# Side-chain swaps in an antibody Fv against the Tma22 SUI1 domain

The target is the SUI1 domain of translation machinery-associated protein 22 (Tma22) from *Aspergillus clavatus*.

Target sequence: VQIKRVERNKRKHVTVITGLEVHGLENKKVAKELGKKFATGSSVTKSPAGVEEITVQGDVSEDVQEWLLEVY

Starting heavy (HC) and light (LC) chains, each numbered sequentially: VH: QVQLVQSGSEVKKPGASVKVSCKASGYDFKWYSISWVRQAPGQGLEWMGWIWSLFNLQKYGNNLQGRVTVTTDTSTATAYMEVRSLTSDDTAVYYCARGGGFGGGGGLAVWGQGTLVTVSS VL: DVVMTQSPLSLPVTLGQPASISCRSSQSLVASFGNNYLNWFQQRPGQSPRRLIYKASNRDSGVPDRFSGSGSGTTFTLKISRVEAEDVGIYYCMQNLQSPPTFGQGTKVEIK

This is the structural model for those sequences.
Amino acid sequence: VQIKRVERNKRKHVTVITGLEVHGLENKKVAKELGKKFATGSSVTKSPAGVEEITVQGDVSEDVQEWLLEVY
Amino acid sequence: QVQLVQSGSEVKKPGASVKVSCKASGYDFKWYSISWVRQAPGQGLEWMGWIWSLFNLQKYGNNLQGRVTVTTDTSTATAYMEVRSLTSDDTAVYYCARGGGFGGGGGLAVWGQGTLVTVSS
Amino acid sequence: DVVMTQSPLSLPVTLGQPASISCRSSQSLVASFGNNYLNWFQQRPGQSPRRLIYKASNRDSGVPDRFSGSGSGTTFTLKISRVEAEDVGIYYCMQNLQSPPTFGQGTKVEIK
Repeated sequence: VQIKRVERNKRKHVTVITGLEVHGLENKKVAKELGKKFATGSSVTKSPAGVEEITVQGDVSEDVQEWLLEVY
Repeated sequence: QVQLVQSGSEVKKPGASVKVSCKASGYDFKWYSISWVRQAPGQGLEWMGWIWSLFNLQKYGNNLQGRVTVTTDTSTATAYMEVRSLTSDDTAVYYCARGGGFGGGGGLAVWGQGTLVTVSS
Repeated sequence: DVVMTQSPLSLPVTLGQPASISCRSSQSLVASFGNNYLNWFQQRPGQSPRRLIYKASNRDSGVPDRFSGSGSGTTFTLKISRVEAEDVGIYYCMQNLQSPPTFGQGTKVEIK
């Protein structure tokens, strides 16, 4: 599992999450719940290598890491 | 206020099964895992496994050789832990504890009161 | 599994004096964003464990400020600045960075 903080510009960040499916998690379900929790945009996309990624608007990377810590 | 309330103590004979309940209140049950930890008399704490209803996912420690099953009933916010084929080595206090979550480090912040299971012939 | 080793295992203390408990992990407990996922629990006689400290140094709500946690990486310390009678019990460290979570052996604190 990788959770990255990605800067869009100096004031805006997104959180990108990969690798959840190897632990039995469904990316669409996780993205939906994160969008609810943080009241923000959250979606599943595919990288150029075909790997699913969850993108959550905002800098919530540490919160997401703690939430999913037991899974990985 | 977050609370975990467990079912009462049990006395069992070797070979029987026991099922302990853990009713949660004061939070959104699906968003946090429930872990089970046991403590034999005079001994330390041993993690047994967890279940997370949001993800329909559970994990177990290796120490119980497949004898443990954890389940949930989300409609009643209750977790269950069953140990089959009991031996005297299973005599312990069994705790449920709330696991992963936001803002609290994810490390068993809230514990139930414990359920003593005594296995004797 | 990450092995957690506590020292001492028995700690007789005098009321009003400081106490210190050490915990060492077999692997680093530092996560990618710099947090150390090390917890301290207190178990009073006949009671459930109660979490005192999370992420090495953060006190839980309602925990007296005489309790403090410190350390990083593989070495951690719980300190009680002035021991009170209610502090008698067994203290456990636990890591929750690596699955499965694992506990130290416990340190029994008693008034001498």

All structures and binding changes described here are computational predictions, not experimental observations.

## HC Phe55→Tyr, HC Gly106→Gln, LC Asn96→Asp

The sequence containing these swaps is predicted to bind far more loosely than the starting design, and it cannot be placed reliably on the target. HC Phe55 originally lies against the target's Leu25, Val30, Trp67 and Leu68, a nonpolar patch that may not suit a hydroxyl. LC Asp96 also brings negative charge to an acidic region. No single swap can be blamed, and none is kept.

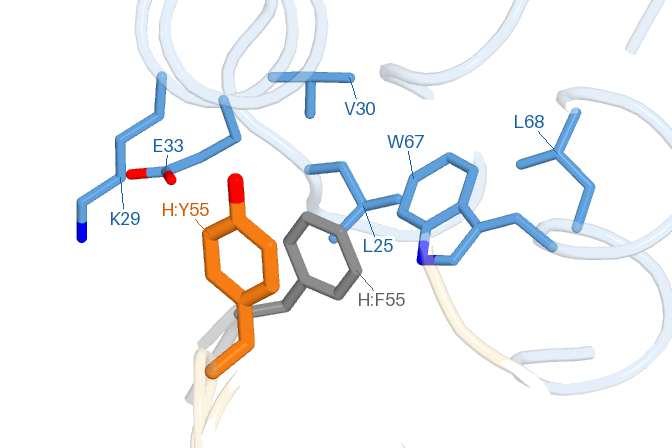
HC Phe55→Tyr near Leu25, Val30, Trp67 and Leu68, with the old side chain gray, the new one orange and target residues blue. Only one of the repeated predictions is pictured each time, with dashes for its possible hydrogen bonds; only those that persist from model to model count as bonds in the text.

## HC Ser33→Arg

Carrying HC Ser33→Arg, the binder is expected to attach more firmly. Serine hydrogen-bonds to target Glu70, whereas the longer arginine reaches the backbone of target Trp67 and Leu69, and HC Trp50 takes over bonding to Glu70. These bonds, with positive charge near an acidic surface, plausibly outweigh a lost salt bridge between HC Lys30 and target Glu33. This mutant becomes the best design so far.

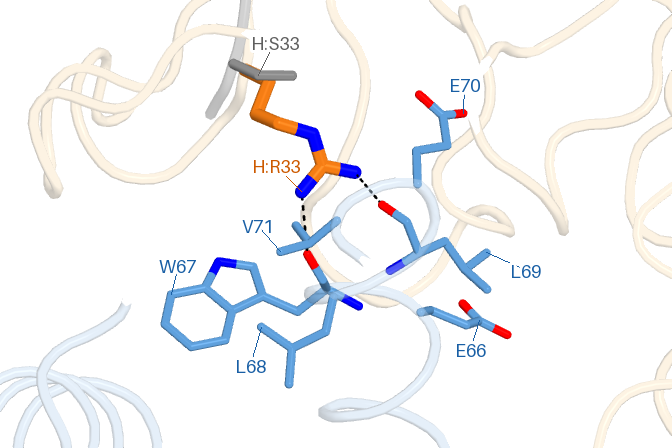
HC Ser33→Arg beside target Trp67, Leu69 and Glu70.

## LC Ser99→Thr

If LC Ser99→Thr is made, binding is likely to be comparable to that of the best design so far. Threonine retains the hydroxyl and, like serine, rests on target Glu70 and bonds to its backbone. The swap is not kept.

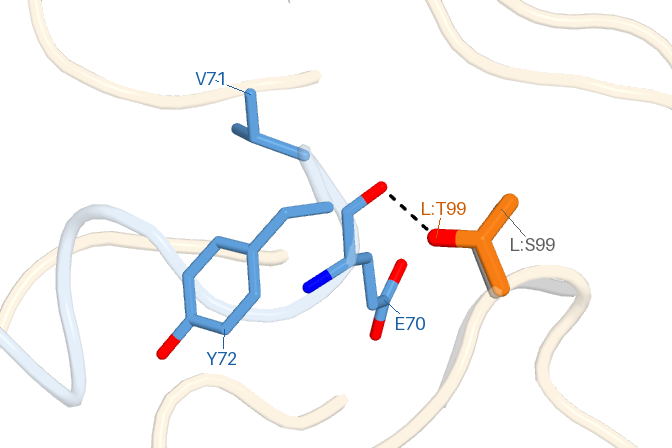
LC Ser99→Thr beside target Glu70, Val71 and Tyr72.

## LC Ala31→Gly

If LC Ala31→Gly is applied, predicted binding stays flat. Either residue only grazes target Gln65. Hydrogen bonds from LC Ser32 to Gln65 and from HC Trp50 to target Glu70 disappear at no evident cost. Alanine stays.

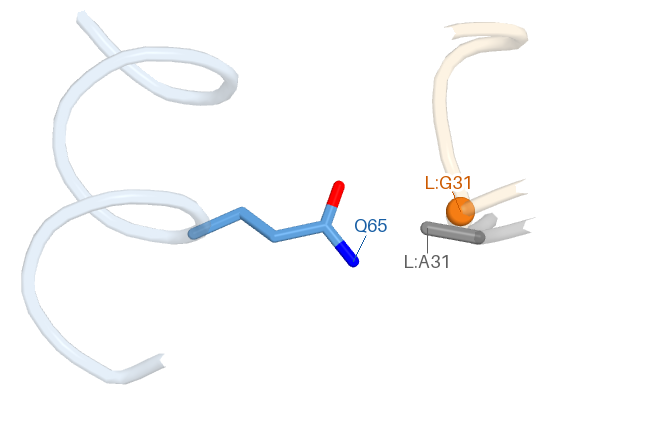
LC Ala31→Gly next to target Gln65.

## HC Leu57→Ile, LC Ala31→Gly, LC Asn96→Ser

This variant shows essentially unchanged binding in the model. HC Ile57 keeps leucine's contact with target Leu25 and adds Gly24. LC Ser96 rests on target Glu70 as asparagine does, and LC Gly31 still skims target Gln65. The swaps largely preserve existing contacts, and none is adopted.

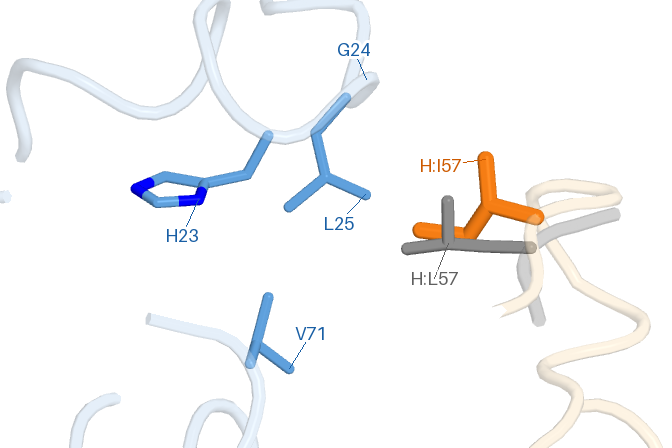
HC Leu57→Ile near target Gly24 and Leu25.

## LC Leu97→Ile

For LC Leu97→Ile, the prediction is that binding holds steady. Both isomers sit at the fringe of target Leu69 and Glu70, where branching probably matters little. The best design so far is unchanged.

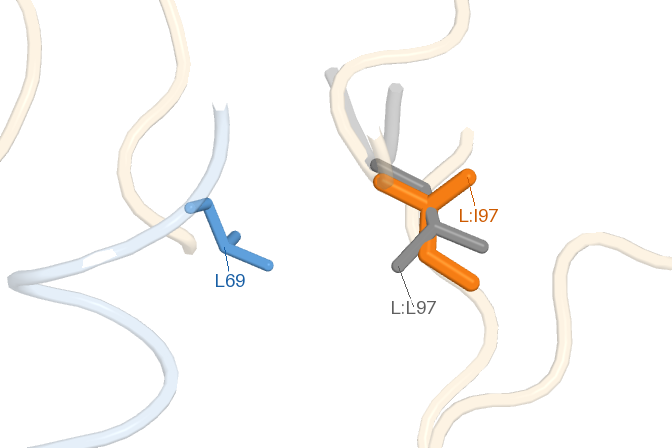
LC Leu97→Ile next to target Leu69.

## HC Arg33→Ser, HC Trp52→Leu, LC Phe33→Tyr

The sequence containing these swaps is predicted to bind much more loosely, with no dependable binding geometry. It gives up the arginine that bonds to the target backbone and shrinks HC Trp52, which covers target Trp67, Leu68 and Val71. It also adds a hydroxyl to LC Phe33, which lies across target Ile3, Arg5, Ser61, Glu62 and Gln65. The starting design forms an interface with HC Ser33, so the aromatic swaps probably contribute. The mutant is discarded.

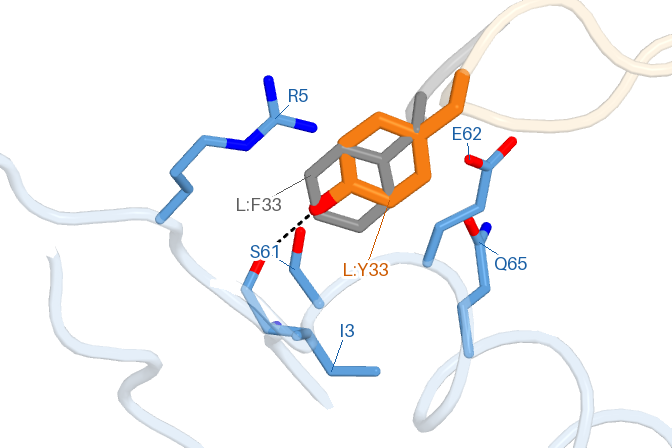
LC Phe33→Tyr among target Ile3, Arg5, Ser61, Glu62 and Gln65.

## HC Leu54→Met, HC Phe55→Ala, HC Gly103→Arg

Carrying these swaps, the binder is expected to attach far less firmly, and its position is uncertain. HC Leu54 normally contacts target Lys29, Glu33 and Trp67, while HC Gly103 is peripheral. Alanine cannot cover the patch under HC Phe55, a plausible but unisolated cause. None is retained.

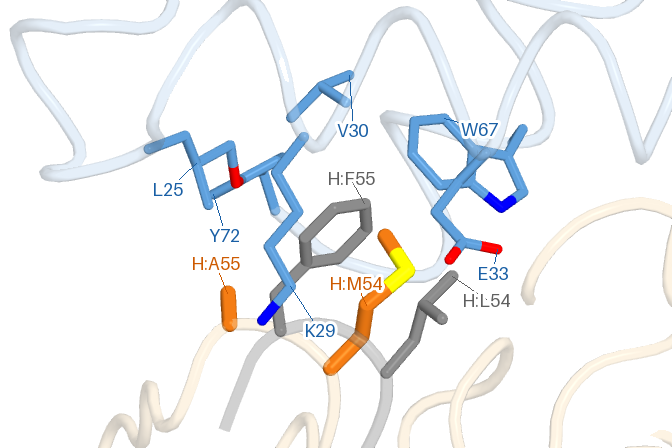
HC Leu54→Met and HC Phe55→Ala near target Leu25, Lys29, Val30, Glu33 and Trp67.

## HC Gly103→Tyr

If HC Gly103→Tyr is made, binding is likely to be similar. Glycine brushes target Asp63 and Glu66, and tyrosine brushes Lys37 instead. The ring appears to find room but little to grip, and it is not kept.

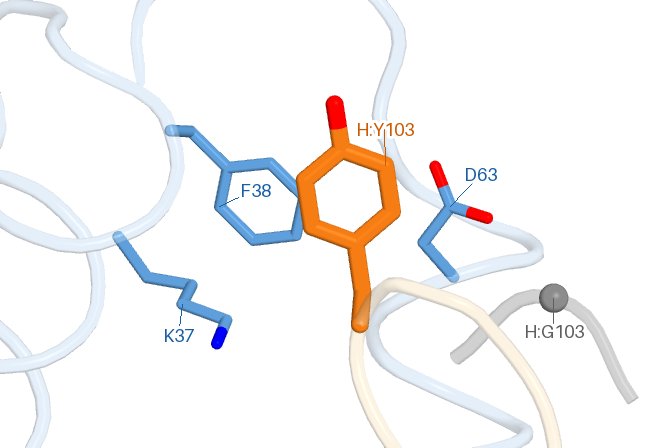
HC Gly103→Tyr near target Lys37, Phe38 and Asp63, with the old binder overlaid on the new pose.

## HC Phe55→Gly, HC Gly101→Tyr, LC Pro101→Gln

If these swaps are applied, predicted binding drops sharply and no credible complex emerges. The HC Phe55 ring is again removed, bulk replaces a glycine beside target Glu66 and Trp67, and the proline resting on target Glu70 is lost. Any of these could be responsible, and all are dropped.

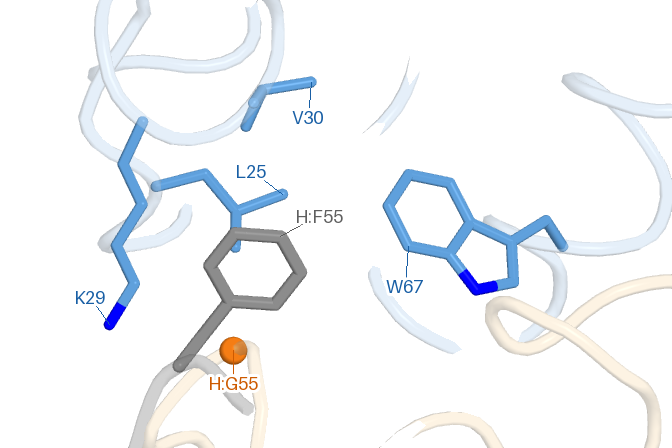
HC Phe55→Gly near target Leu25, Lys29, Val30 and Trp67, with the mutant overlaid on the earlier pose.

## LC Leu97→Ala

The LC Leu97→Ala variant shows about the same computed binding. Alanine keeps a marginal contact with target Leu69 and loses the one with Glu70. Together with the isoleucine result, this suggests that the side chain contributes little. Leucine remains.

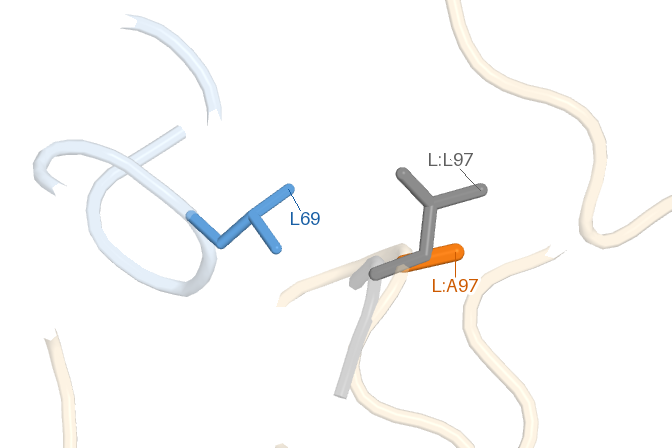
LC Leu97→Ala next to target Leu69.

## HC Phe55→Pro, LC Phe33→Leu, LC Tyr37→Glu

For these swaps, the prediction is that binding deteriorates severely, leaving no trustworthy placement. Both phenylalanines lose their rings. LC Tyr37, which bonds to target Glu66 and leans on Leu69, becomes an acid that may repel Glu66. The effects cannot be separated, and the mutant is set aside.

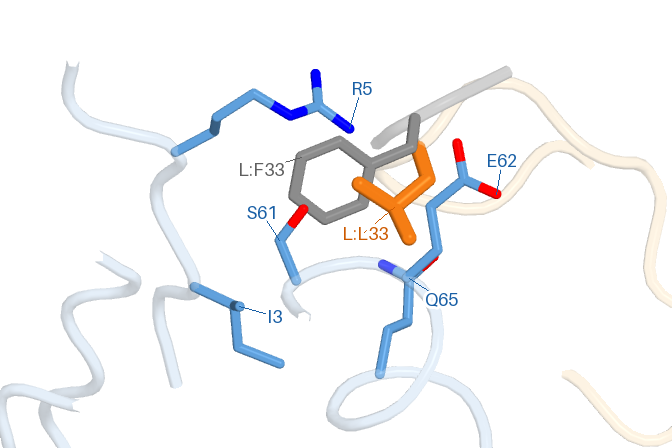
LC Phe33→Leu near target Ile3, Arg5 and Gln65, with the mutant overlaid on the earlier pose.

## HC Trp31→Tyr, LC Met94→Lys, LC Asn96→Ser

The sequence containing these swaps is predicted to bind more tightly. LC Met94 has no consistent target contact, but lysine forms a salt bridge with target Glu70, and LC Ser96 adds a hydrogen bond to the same residue. HC Tyr31 only grazes target Glu33 and Lys36, giving up tryptophan's contacts with Glu33, Lys37 and Trp67. Better pairing of Glu70 is a plausible explanation, although no swap is isolated. All three enter the best design so far.

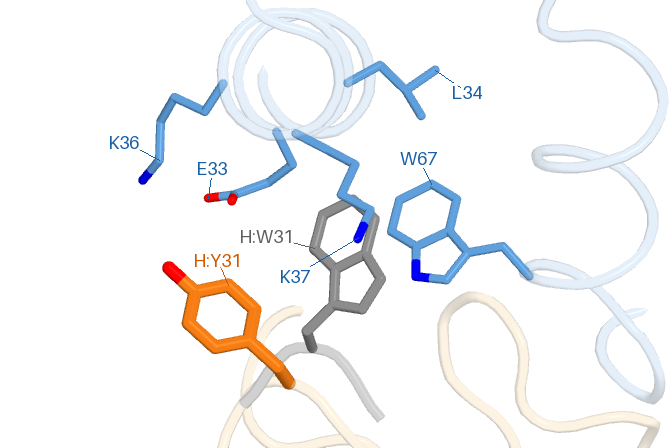
HC Trp31→Tyr near target Glu33, Lys36, Lys37 and Trp67.

## HC Gly103→Tyr, LC Ser32→His, LC Phe33→Ser

Carrying these swaps, the binder is expected to attach much less firmly. LC Ser33 loses phenylalanine's hold on target Ile3, Arg5, Ser61 and Gln65, and HC Arg33 shifts its backbone bonds from target Trp67 and Leu69 to Glu70. LC His32, like serine, only skims target Gln65, while HC Tyr103, earlier neutral alone, rests on target Lys37. The missing ring is the likeliest cause. None is kept.

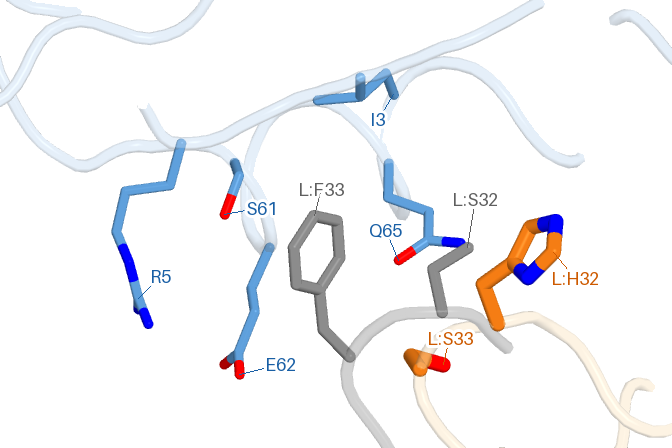
LC Phe33→Ser and LC Ser32→His near target Ile3, Arg5, Ser61 and Gln65.

## LC Ala31→Gly, LC Asn35→Thr, LC Ser99→Val

If these swaps are made, binding is likely to be better. LC Thr35 preserves asparagine's hydrogen bond to target Glu62. LC Val99 still lies against target Glu70 and Tyr72 but loses serine's bonds to them, and LC Gly31, earlier neutral alone, eases away from target Gln65. New hydrogen bonds join HC Tyr31 to target Lys36, the HC Gly104 backbone to target Glu66, and the LC Ser32 backbone to Gln65. The swapped residues' own contacts do not explain the gain, which may reflect loop adjustments. This mutant becomes the best design so far.

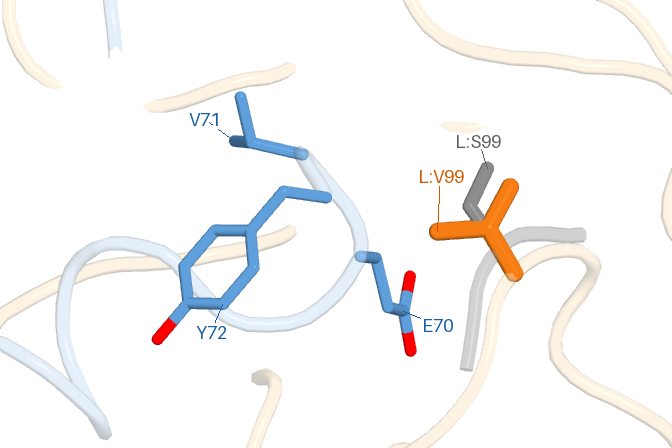
LC Ser99→Val beside target Glu70, Val71 and Tyr72.

## HC Lys59→Asp

If HC Lys59→Asp is applied, predicted binding falls steeply and the complex cannot be modelled with confidence. The lysine makes only glancing contact with target His23 and Val71, so lost contacts do not explain the result. Reversing a charge near the acidic region around target Glu70 may be responsible. Lysine stays.

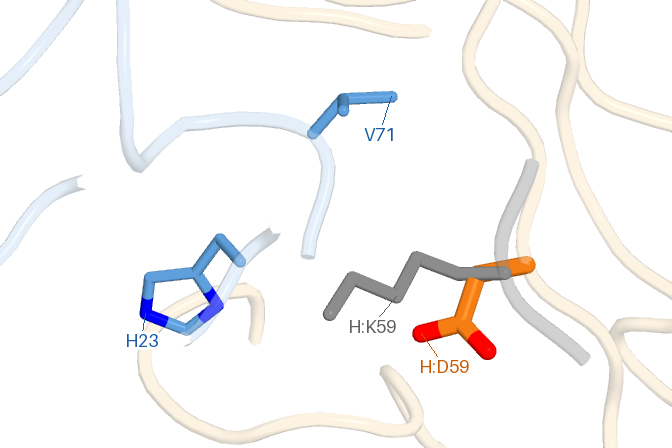
HC Lys59→Asp near target His23 and Val71.

## Final design

The best design overall carries HC Trp31→Tyr and Ser33→Arg, with LC Ala31→Gly, Asn35→Thr, Met94→Lys, Asn96→Ser and Ser99→Val. It is predicted to bind far better than the starting design, through a confidently modelled interface.

Final sequence: VH: QVQLVQSGSEVKKPGASVKVSCKASGYDFKYYRISWVRQAPGQGLEWMGWIWSLFNLQKYGNNLQGRVTVTTDTSTATAYMEVRSLTSDDTAVYYCARGGGFGGGGGLAVWGQGTLVTVSS VL: DVVMTQSPLSLPVTLGQPASISCRSSQSLVGSFGTNYLNWFQQRPGQSPRRLIYKASNRDSGVPDRFSGSGSGTTFTLKISRVEAEDVGIYYCKQSLQVPPTFGQGTKVEIK

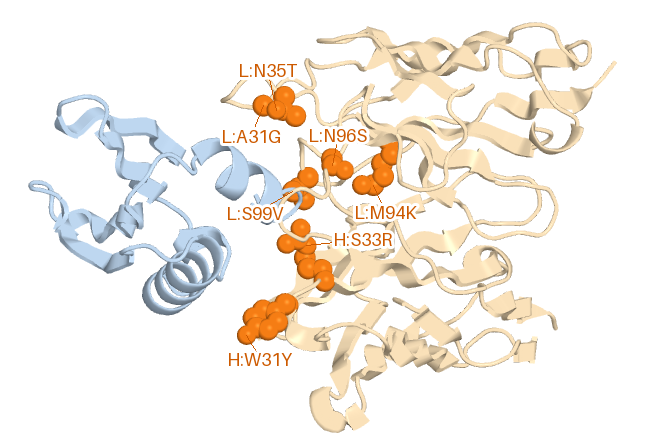
The final complex, with the target pale blue, the binder pale orange and side chains that differ from the start as orange spheres.

## What the target wants from a binder

The predictions favor large nonpolar side chains around target Trp67. HC Trp52, Phe55 and Phe102 all meet it, while also covering Leu68 and Val71, Leu25 and Val30, and Leu34 and Phe38, respectively. LC Phe33 covers a separate patch at target Ile3, Ser61 and Gln65. Every mutant altering HC Trp52, HC Phe55 or LC Phe33 fares far worse, though always alongside other swaps.

The target's acidic stretch favors positive charges and hydrogen-bond donors. HC Arg33, the only isolated improvement, bonds to the backbone of Trp67 and Leu69. LC Lys94 and Ser96 engage Glu70, LC Lys55 and the backbone of HC Gly104 and Gly105 engage Glu66, and LC Thr35 engages Glu62.

LC positions 31, 97 and 99 and HC position 103 tolerate the single swaps tried, without predicted gain. The predictions argue against removing the central aromatic rings or adding acidic residues near the target's glutamates, with HC Lys59→Asp the clearest warning.